Scientist: The surface this binder covers, on a bacterial NADH dehydrogenase, is a group of strands and the loops around them, with a helix at the edge. Here are the sequences.

Target: MSSRFAFLSEAGMDRSSLIKGLQLVQKKEGFISDEAISAVAGHFAMSEAEVEGVVSFYAQFKRNKPGKYQLSVCDGTACHIKGSSLIQEWISMELGIRPGETDTDALFSLETVACLGCCSLAPVMSINGKVFGKLDRKGTIKILKDYRKNG

Starting binder: GSYIEVSREELLKNFPKVVEEILKKVEKGGSLKKAQNEFYEFLRFMKKLGFPPPEDYPDVQLLSKEELKKKLKEVKEFLKNQ

This is the structural model for those sequences.
């Protein structure tokens, strides 16, 4: 008999294998769902709060399913001085999502990343494999609308 | 409205600076957890952009200050030679 999370046995049963188990979930499902938190907690005999704490600690684990277009906005000191928080606000207003979230159609997801040393290019945003710099409000919104049209 | 699309050559010039800024935060006594997460997030960001993968640096444990500094310095020097 197999279940959705039966593969957790491949990591072992000891708490010392928690990270391996979470890595398997991330690999198999692409993110760590609420159901995965419960399954991992049950498998390793831990509370869900303990598992959630480990997931939030390690950047490799994503709690939300990434959208088709993963937006990454620089949140470094240089970008903050040059208005990275405003760009995050413009994206949030245009798409209705905050950092760490994916929209309901799973078209866009938003995260922040450090982008140090790019002072002359700030503000910076990436979408999957493309990077855009020297962003202003109109440019940011135009990029998002163009990607939205491509659905 | 305006923006530019950043070339791959320009990104490569800036990558060592990103690592150096994280190293400075560690040297100034900043949060090791935060610095390690920023570092690995940056490596995954590099991979997403199609640059040599950071797969040799998994997030398997919180590094000590000296371990994290050593790893940051090694990666910075690697990136400078790209």
């Amino acid at each position: 008999m197999s279940s959705r999370f039966a593969f957790l046995s491949e990591a072992g049963m000891d708490r010392s294998s928690l990270i391996k188990g979470l890595q398997l979930v991330q690999k198999k499902e692409g993110f760590i769902s609420d159901e995965a938190i419960s399954a991992v907690a049950g498998h390793f005999a831990m509370s869900e709060a303990e598992v959630e704490g480990v997931v939030s600690f390690y950047a490799q684990f994503k709690r939300n399913k990434p959208g088709k277009y993963q937006l990454s906005v620089c949140d470094g000191t240089a970008c903050h001085i040059k208005g990275s928080s405003l760009i995050q606000e413009w994206i949030s207003m245009e798409l209705g999502i905050r950092p760490g979230e994916t929209d309901t159609d799973a078209l866009f997801s938003l995260e922040t990343v450090a982008c140090l040393g790019c002072c002359s290019l700030a503000p910076v945003m990436s979408i999957n494999g493309k990077v855009f710099g020297k962003l202003d409000r109109k440019g940011t919104i135009k990029i998002l609308k163009d990607y939205r049209k491509n659905g | 409205g305006s923006y530019i699309e950043v070339s791959r050559e320009e990104l490569l010039k800036n990558f060592p600076k990103v690592v150096e800024e994280i190293l400075k935060k560690v040297e100034k006594g900043g949060s090791l957890k935060k610095a390690q997460n920023e570092f690995y997030e940056f490596l995954r960001f590099m991979k997403k952009l199609g640059f040599p993968p950071p797969e040799d640096y998994p997030d398997v444990q919180l590094l000590s200050k000296e371990e994290l500094k050593k790893k940051l310095k090694e990666v910075k020097e690697f990136l400078k030679n790209q």

How does the binder sit there?

Colleague: Its N-terminal loop pairs backbone to backbone with the target around Val131 and Gly133. Its first helix lies beside target residues 115 to 121, its second crosses the strands, and its third approaches target Phe57. All structures and outcomes here are computed, so every statement about binding is a prediction from a modelled interface.

Scientist: Each candidate is compared with the working design, the best so far, initially the starting binder. What happens with Phe45Leu and Gln61Glu?

Colleague: That candidate ranks better and becomes the working design. In the binder's second helix, Phe45 lies against target Ser72, Val113 and Ser126, whereas leucine turns to target Leu116. In the third helix, Gln61 only grazes target Tyr58, while glutamate rests against both Tyr58 and Ile19, though binder Leu62 leaves target Phe57. A snugger fit at either site could explain the gain.

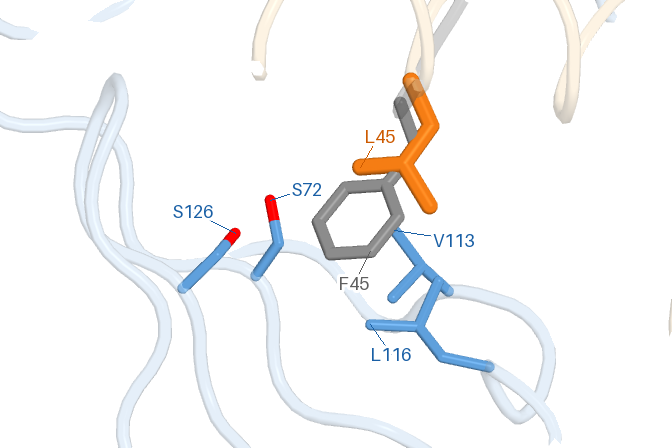
Phe45Leu near target Ser72, Val113, Leu116 and Ser126, with the old side chain gray, the new one orange and target residues blue. Here and below, any dashes link polar atoms that lie close in one sampled model; the discussion ignores those that don't recur across predictions.

Scientist: What about Glu5Lys with Lys33Arg?

Colleague: The ranking stays about the same, so neither is kept. Position 5, in the N-terminal loop, touches target Phe132 with either charge. In the second helix, arginine retains lysine's contact with target Phe57 and adds Tyr58, to no evident benefit.

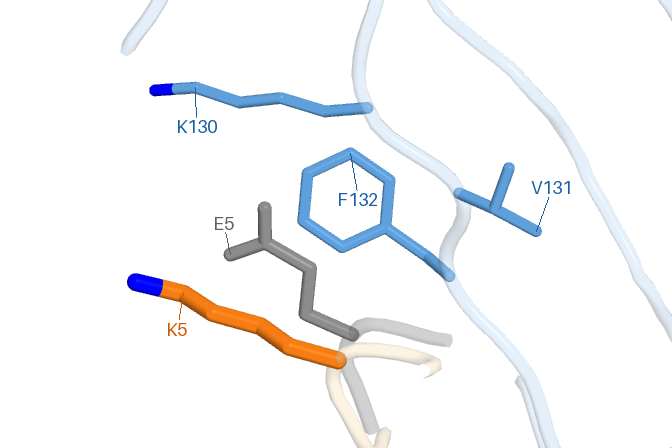
Glu5Lys beside target Lys130, Val131 and Phe132.

Scientist: And Ser2Asn, near the start of the chain?

Colleague: It is predicted to be harmless, but no improvement to carry forward. Both residues hydrogen bond to target Asp136 through their backbone, which probably makes the side chain secondary.

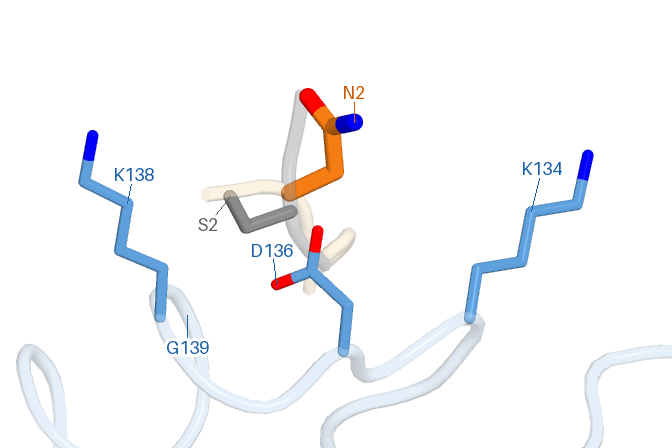
Ser2Asn near target Lys134, Asp136 and Lys138.

Scientist: How does Tyr3Gly with Glu61Phe fare?

Colleague: It ranks far worse. Binder Tyr3 covers a greasy patch formed by target Phe132, Gly139 and Ile143, whereas glycine merely brushes the nearby loop. Its binder neighbors suffer too: Ser2 loses its backbone bond to target Asp136, and Ile4 leaves target Leu121 and Gly133. Phe61, meanwhile, trades target Ile19 and Tyr58 for Gln60. A loosened N-terminal loop is a plausible cause, but either change may contribute.

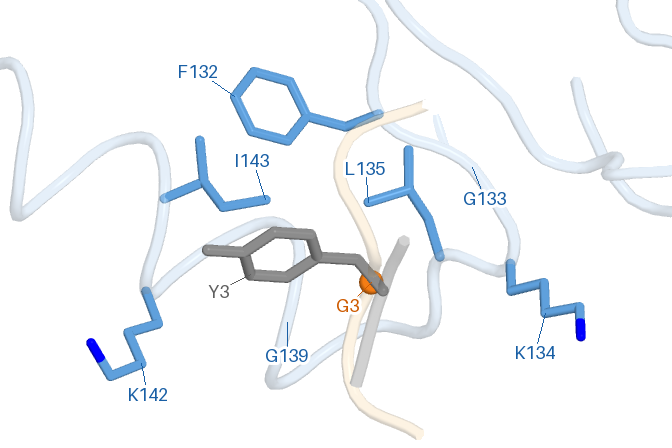
Tyr3Gly by target Phe132, Leu135, Gly139 and Ile143.

Scientist: Suppose we take Tyr3Leu with Val18Ile.

Colleague: Computed binding goes down. Leucine reaches target Leu135, Gly139 and Ile143 but misses Phe132, and binder Ser2 again loses its backbone bond. In the first helix, Ile18 sits closer to target Cys115 and Gly117 than valine does. I suspect the missing aromatic contact, though this pair cannot establish that.

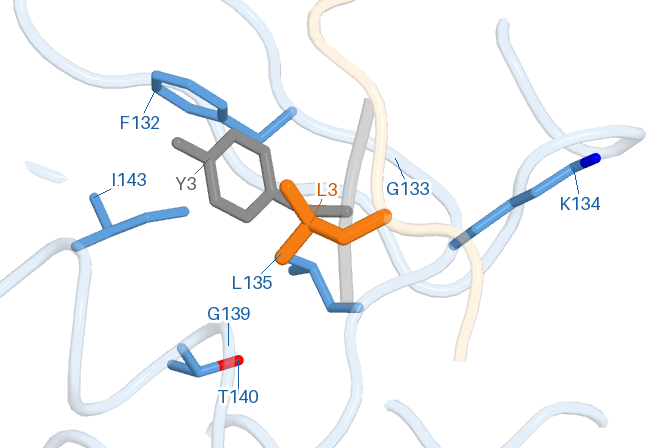
Tyr3Leu among target Phe132, Leu135, Gly139 and Ile143.

Scientist: Next come Tyr40Phe and Leu49Ile, both in the second helix.

Colleague: Together they are predicted to weaken binding. Neither ring at position 40 has a lasting target contact, and both residues at 49 lie against target Gly129 and Val131. The contacts leave this loss unexplained.

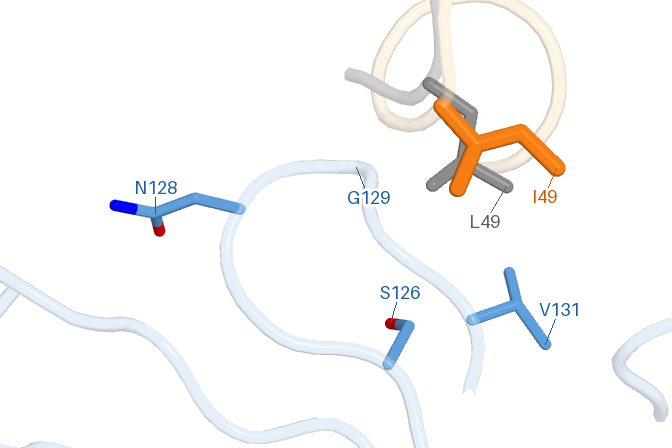
Leu49Ile near target Asn128, Gly129 and Val131.

Scientist: What does Pro58Ala do in the third helix?

Colleague: Computed binding goes up, and this becomes the working design. Proline only skims target Gln23, while alanine nestles against target Gln60 and hydrogen bonds to it through the backbone. Binder Tyr40 now meets target Ala59 and Gln60, and binder Glu61 bonds to the backbone of that Ala59. Proline has no amide hydrogen and restricts the backbone, so replacing it may let this region settle onto the target loop.

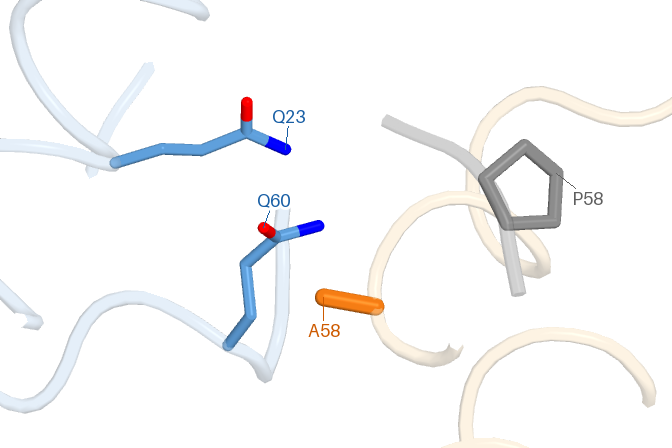
Pro58Ala near target Gln23 and Gln60, with the old binder laid onto the new pose.

Scientist: Back in the N-terminal loop, what about Val6Trp?

Colleague: Computed binding drops sharply, and the model cannot place this candidate reliably. Valine tucks against target Leu121 and Val131 while its backbone pairs with Val131. Tryptophan is probably too bulky for that space, but there are no trustworthy new contacts to confirm it.

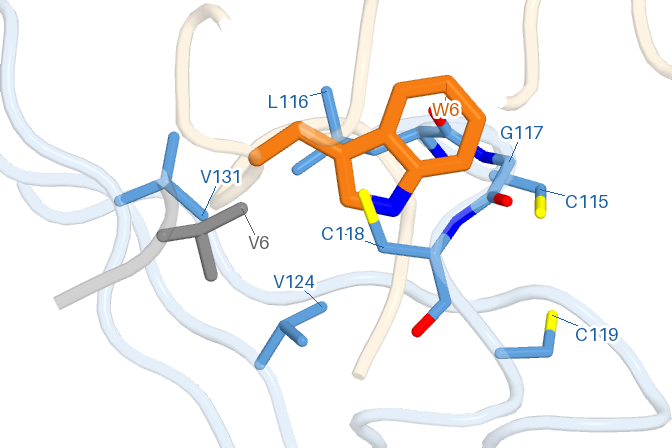
Val6Trp laid onto the earlier design's pose, near target Cys118, Val124 and Val131.

Scientist: And Arg44His, in the second helix?

Colleague: It ranks about level, so arginine stays. Arg44 forms a salt bridge with target Glu111 but also sits against the like charge of target Lys62. Histidine engages neither, so perhaps an attraction and a repulsion disappear together.

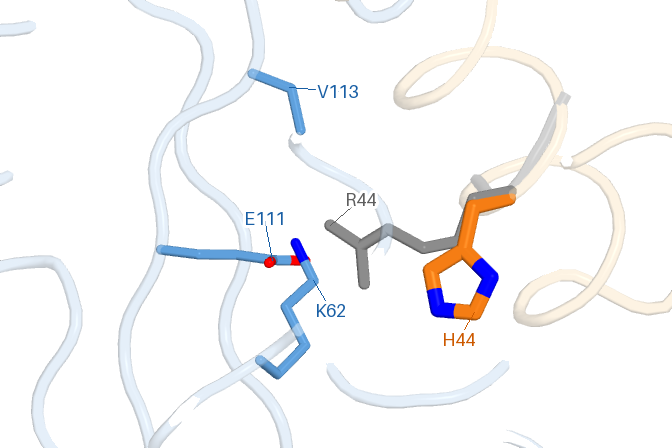
Arg44His near target Lys62, Glu111 and Val113.

Scientist: What if Ser2Asn comes with Pro16Lys?

Colleague: Computed binding hardly moves, and neither is adopted. Asn2 preserves the backbone pairing with target Asp136. Position 16, in the first helix, makes no persistent target contact as proline or lysine.

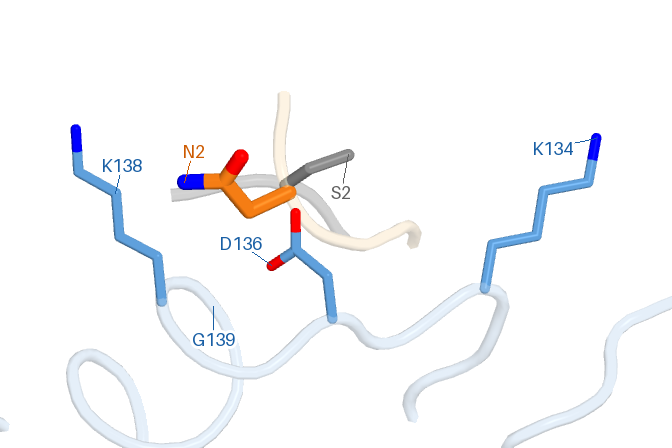
Ser2Asn alongside target Asp136, Lys138 and Gly139.

Scientist: How about Lys33Gln?

Colleague: That is predicted to be neutral, leaving the working design as it is. Like lysine, glutamine lies along target Phe57 and hydrogen bonds to its backbone, so the positive charge appears dispensable.

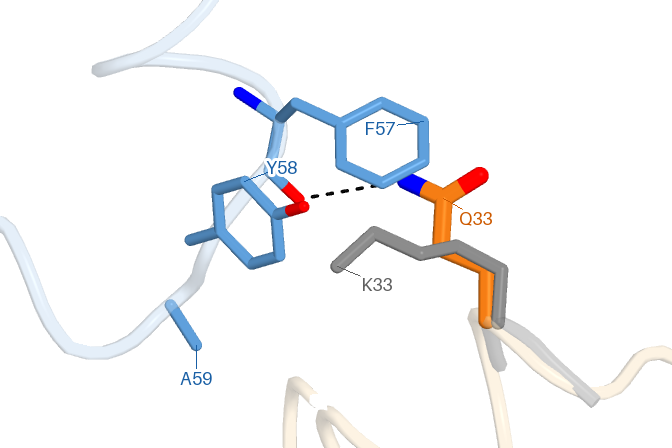
Lys33Gln beside target Phe57, Tyr58 and Ala59.

Scientist: And Ser31Asp, in the loop before the second helix?

Colleague: It ranks much the same and is set aside. Neither residue holds on to the target, so the added charge presumably has little to act on.

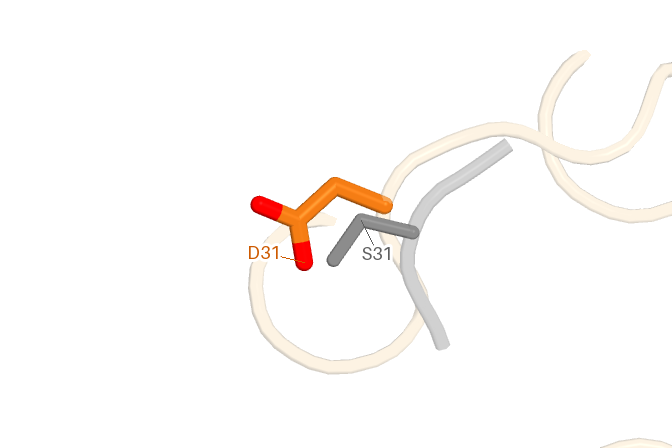
Ser31Asp, with no target residue close enough to be drawn.

Scientist: What does Val18Leu give?

Colleague: Computed binding is essentially unchanged, so valine remains. It touches target Leu116, whereas leucine touches Cys115 and Gly117. Nearby, binder Asn14 gains a bond to the backbone of target Gly117 and loses contact with Cys118. It looks like an even exchange along that loop.

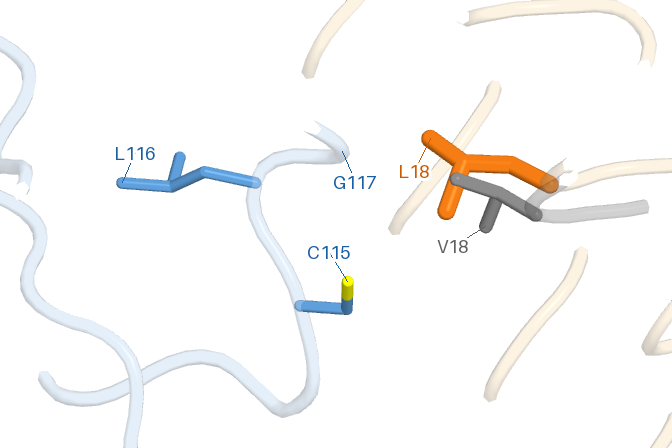
Val18Leu next to target Cys115, Leu116 and Gly117.

Scientist: Now Glu61Tyr.

Colleague: This is predicted to be harmful. In the working design, Glu61 hydrogen bonds to the backbone of target Ala59 and Gln60, and to the Gln60 side chain. Tyrosine leans on target Ile19 and Tyr58 but makes none of those bonds, and binder Ala58 no longer rests on target Gln60. Nonpolar contact seems a poor substitute for that polar network.

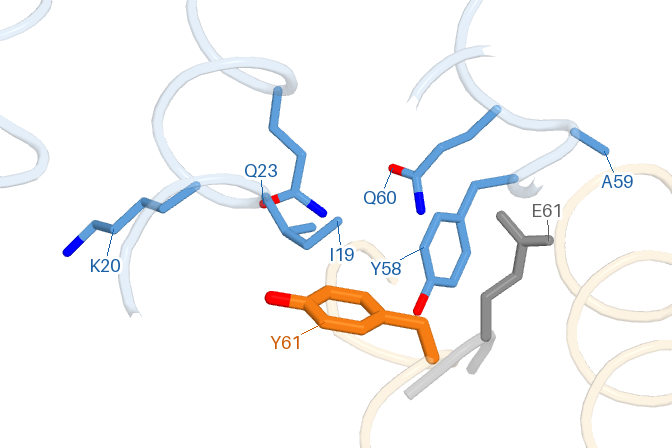
Glu61Tyr among target Ile19, Tyr58, Ala59 and Gln60.

Scientist: What about Asn14Ser with Lys33Gln?

Colleague: The pair is predicted to be harmless, without earning a place. In the first helix, Asn14 lies against target Gly117 and Cys118; serine keeps Gly117, gives up Cys118 and bonds to the backbone of Leu116, which may compensate. Gln33 again holds target Phe57 as lysine does.

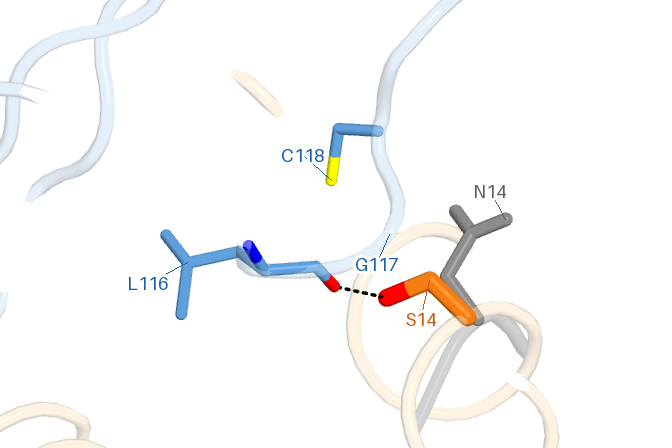
Asn14Ser by target Leu116, Gly117 and Cys118.

Scientist: And Ser2Asn with Lys33Gln?

Colleague: There is no real shift in rank, so the working design stands. Asn2 retains the bonds to target Asp136, and Gln33 the bond to target Phe57, consistent with each change on its own.

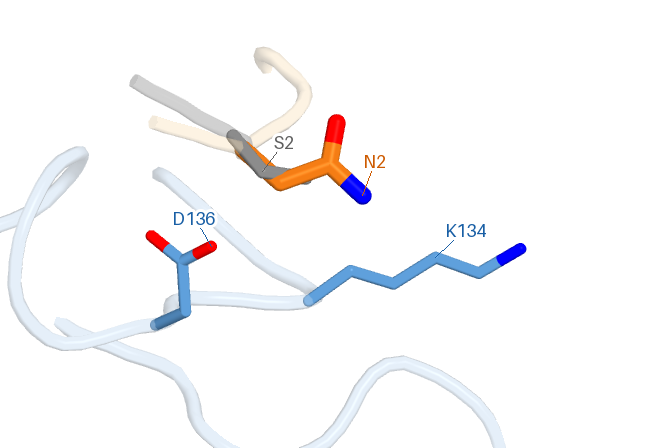
Ser2Asn near target Lys134 and Asp136.

Scientist: How do Val6Ile and Leu49Met fare?

Colleague: Computed binding holds about steady, and neither is kept. Isoleucine preserves valine's contacts and backbone pairing, and also reaches target Cys118, Val124, Phe132 and Gly133. Methionine covers target Gly129 and Val131 as leucine does. However, binder Lys48 loses its hydrogen bond to target Ser72 and its salt bridge with target Glu111, so gains and losses may offset each other.

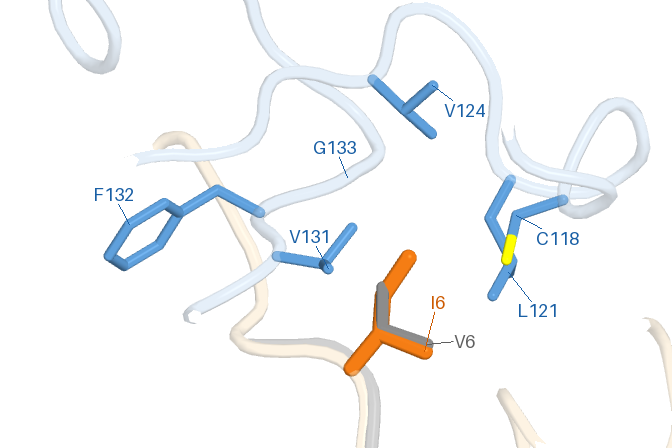
Val6Ile among target Cys118, Leu121, Val124 and Val131.

Scientist: What happens with Glu61Leu?

Colleague: It ranks worse. Leucine touches target Gln60, but its side chain cannot hydrogen bond, and binder Ala58 also loses its hold on that glutamine. As with tyrosine, the likely cost is glutamate's network with the target loop.

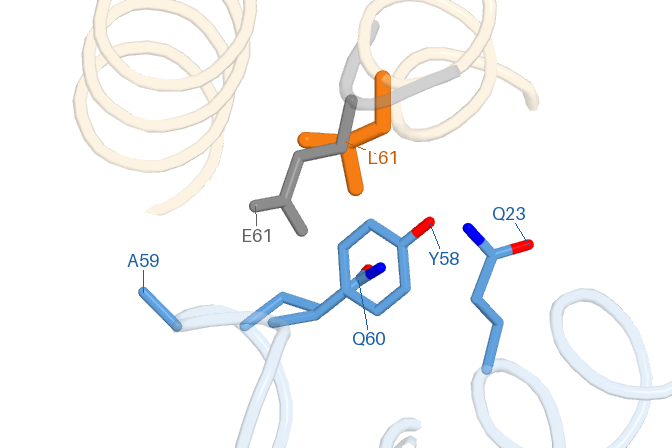
Glu61Leu near target Tyr58, Ala59 and Gln60.

Scientist: And Tyr40Lys?

Colleague: That change is predicted to weaken binding. Tyr40 spans target Ala59 and Gln60, while lysine reaches only Gln60, and binder Ala58 loses its contact and backbone bond there. The broad ring may brace this junction in a way that a flexible, charged chain cannot.

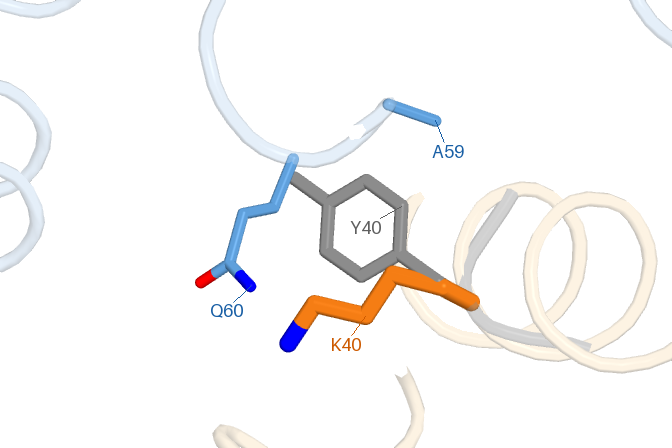
Tyr40Lys beside target Ala59 and Gln60.

Scientist: Which design comes out best overall?

Colleague: The one carrying Phe45Leu, Gln61Glu and Pro58Ala. It ranks far better than the start, and its interface is predicted with confidence.

Its sequence is: GSYIEVSREELLKNFPKVVEEILKKVEKGGSLKKAQNEFYEFLRLMKKLGFPPPEDYADVELLSKEELKKKLKEVKEFLKNQ

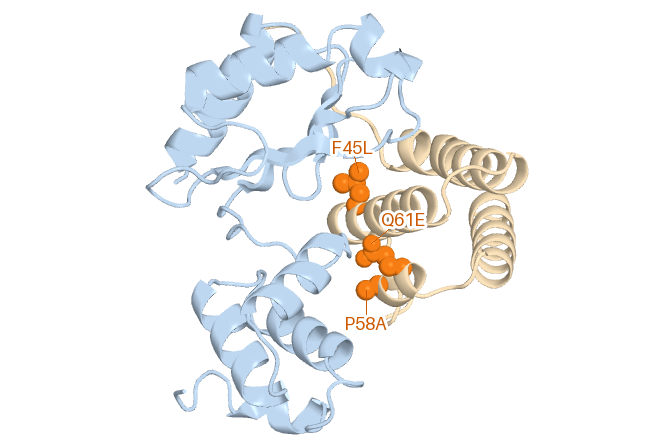
The whole final complex, with the target pale blue, the binder pale orange and side chains that differ from the start as orange spheres.

Scientist: So what does this target want from a binder?

Colleague: At one end, the predictions favor an extended binder segment whose backbone pairs with target Val131, Gly133 and Asp136. That segment suits a compact branched residue at position 6, such as valine, and probably an aromatic one at 3, over target Phe132 and Ile143, although Tyr3 is never changed alone. In the middle, the favored design sets Leu45 against target Val113 and Leu116, and Leu49 against target Val131, with Lys48 pairing with target Glu111.

At the target's loop from Tyr58 to Gln60, the predictions favor alanine over proline at binder position 58, a hydrogen-bonding glutamate at 61 and tyrosine at 40. Binder positions 2, 18, 31, 33 and 44 tolerate the changes made to them singly, without predicted gain. The things to avoid are tryptophan's bulk at 6, tyrosine or leucine at 61, lysine at 40 and, less certainly, losing the ring at 3.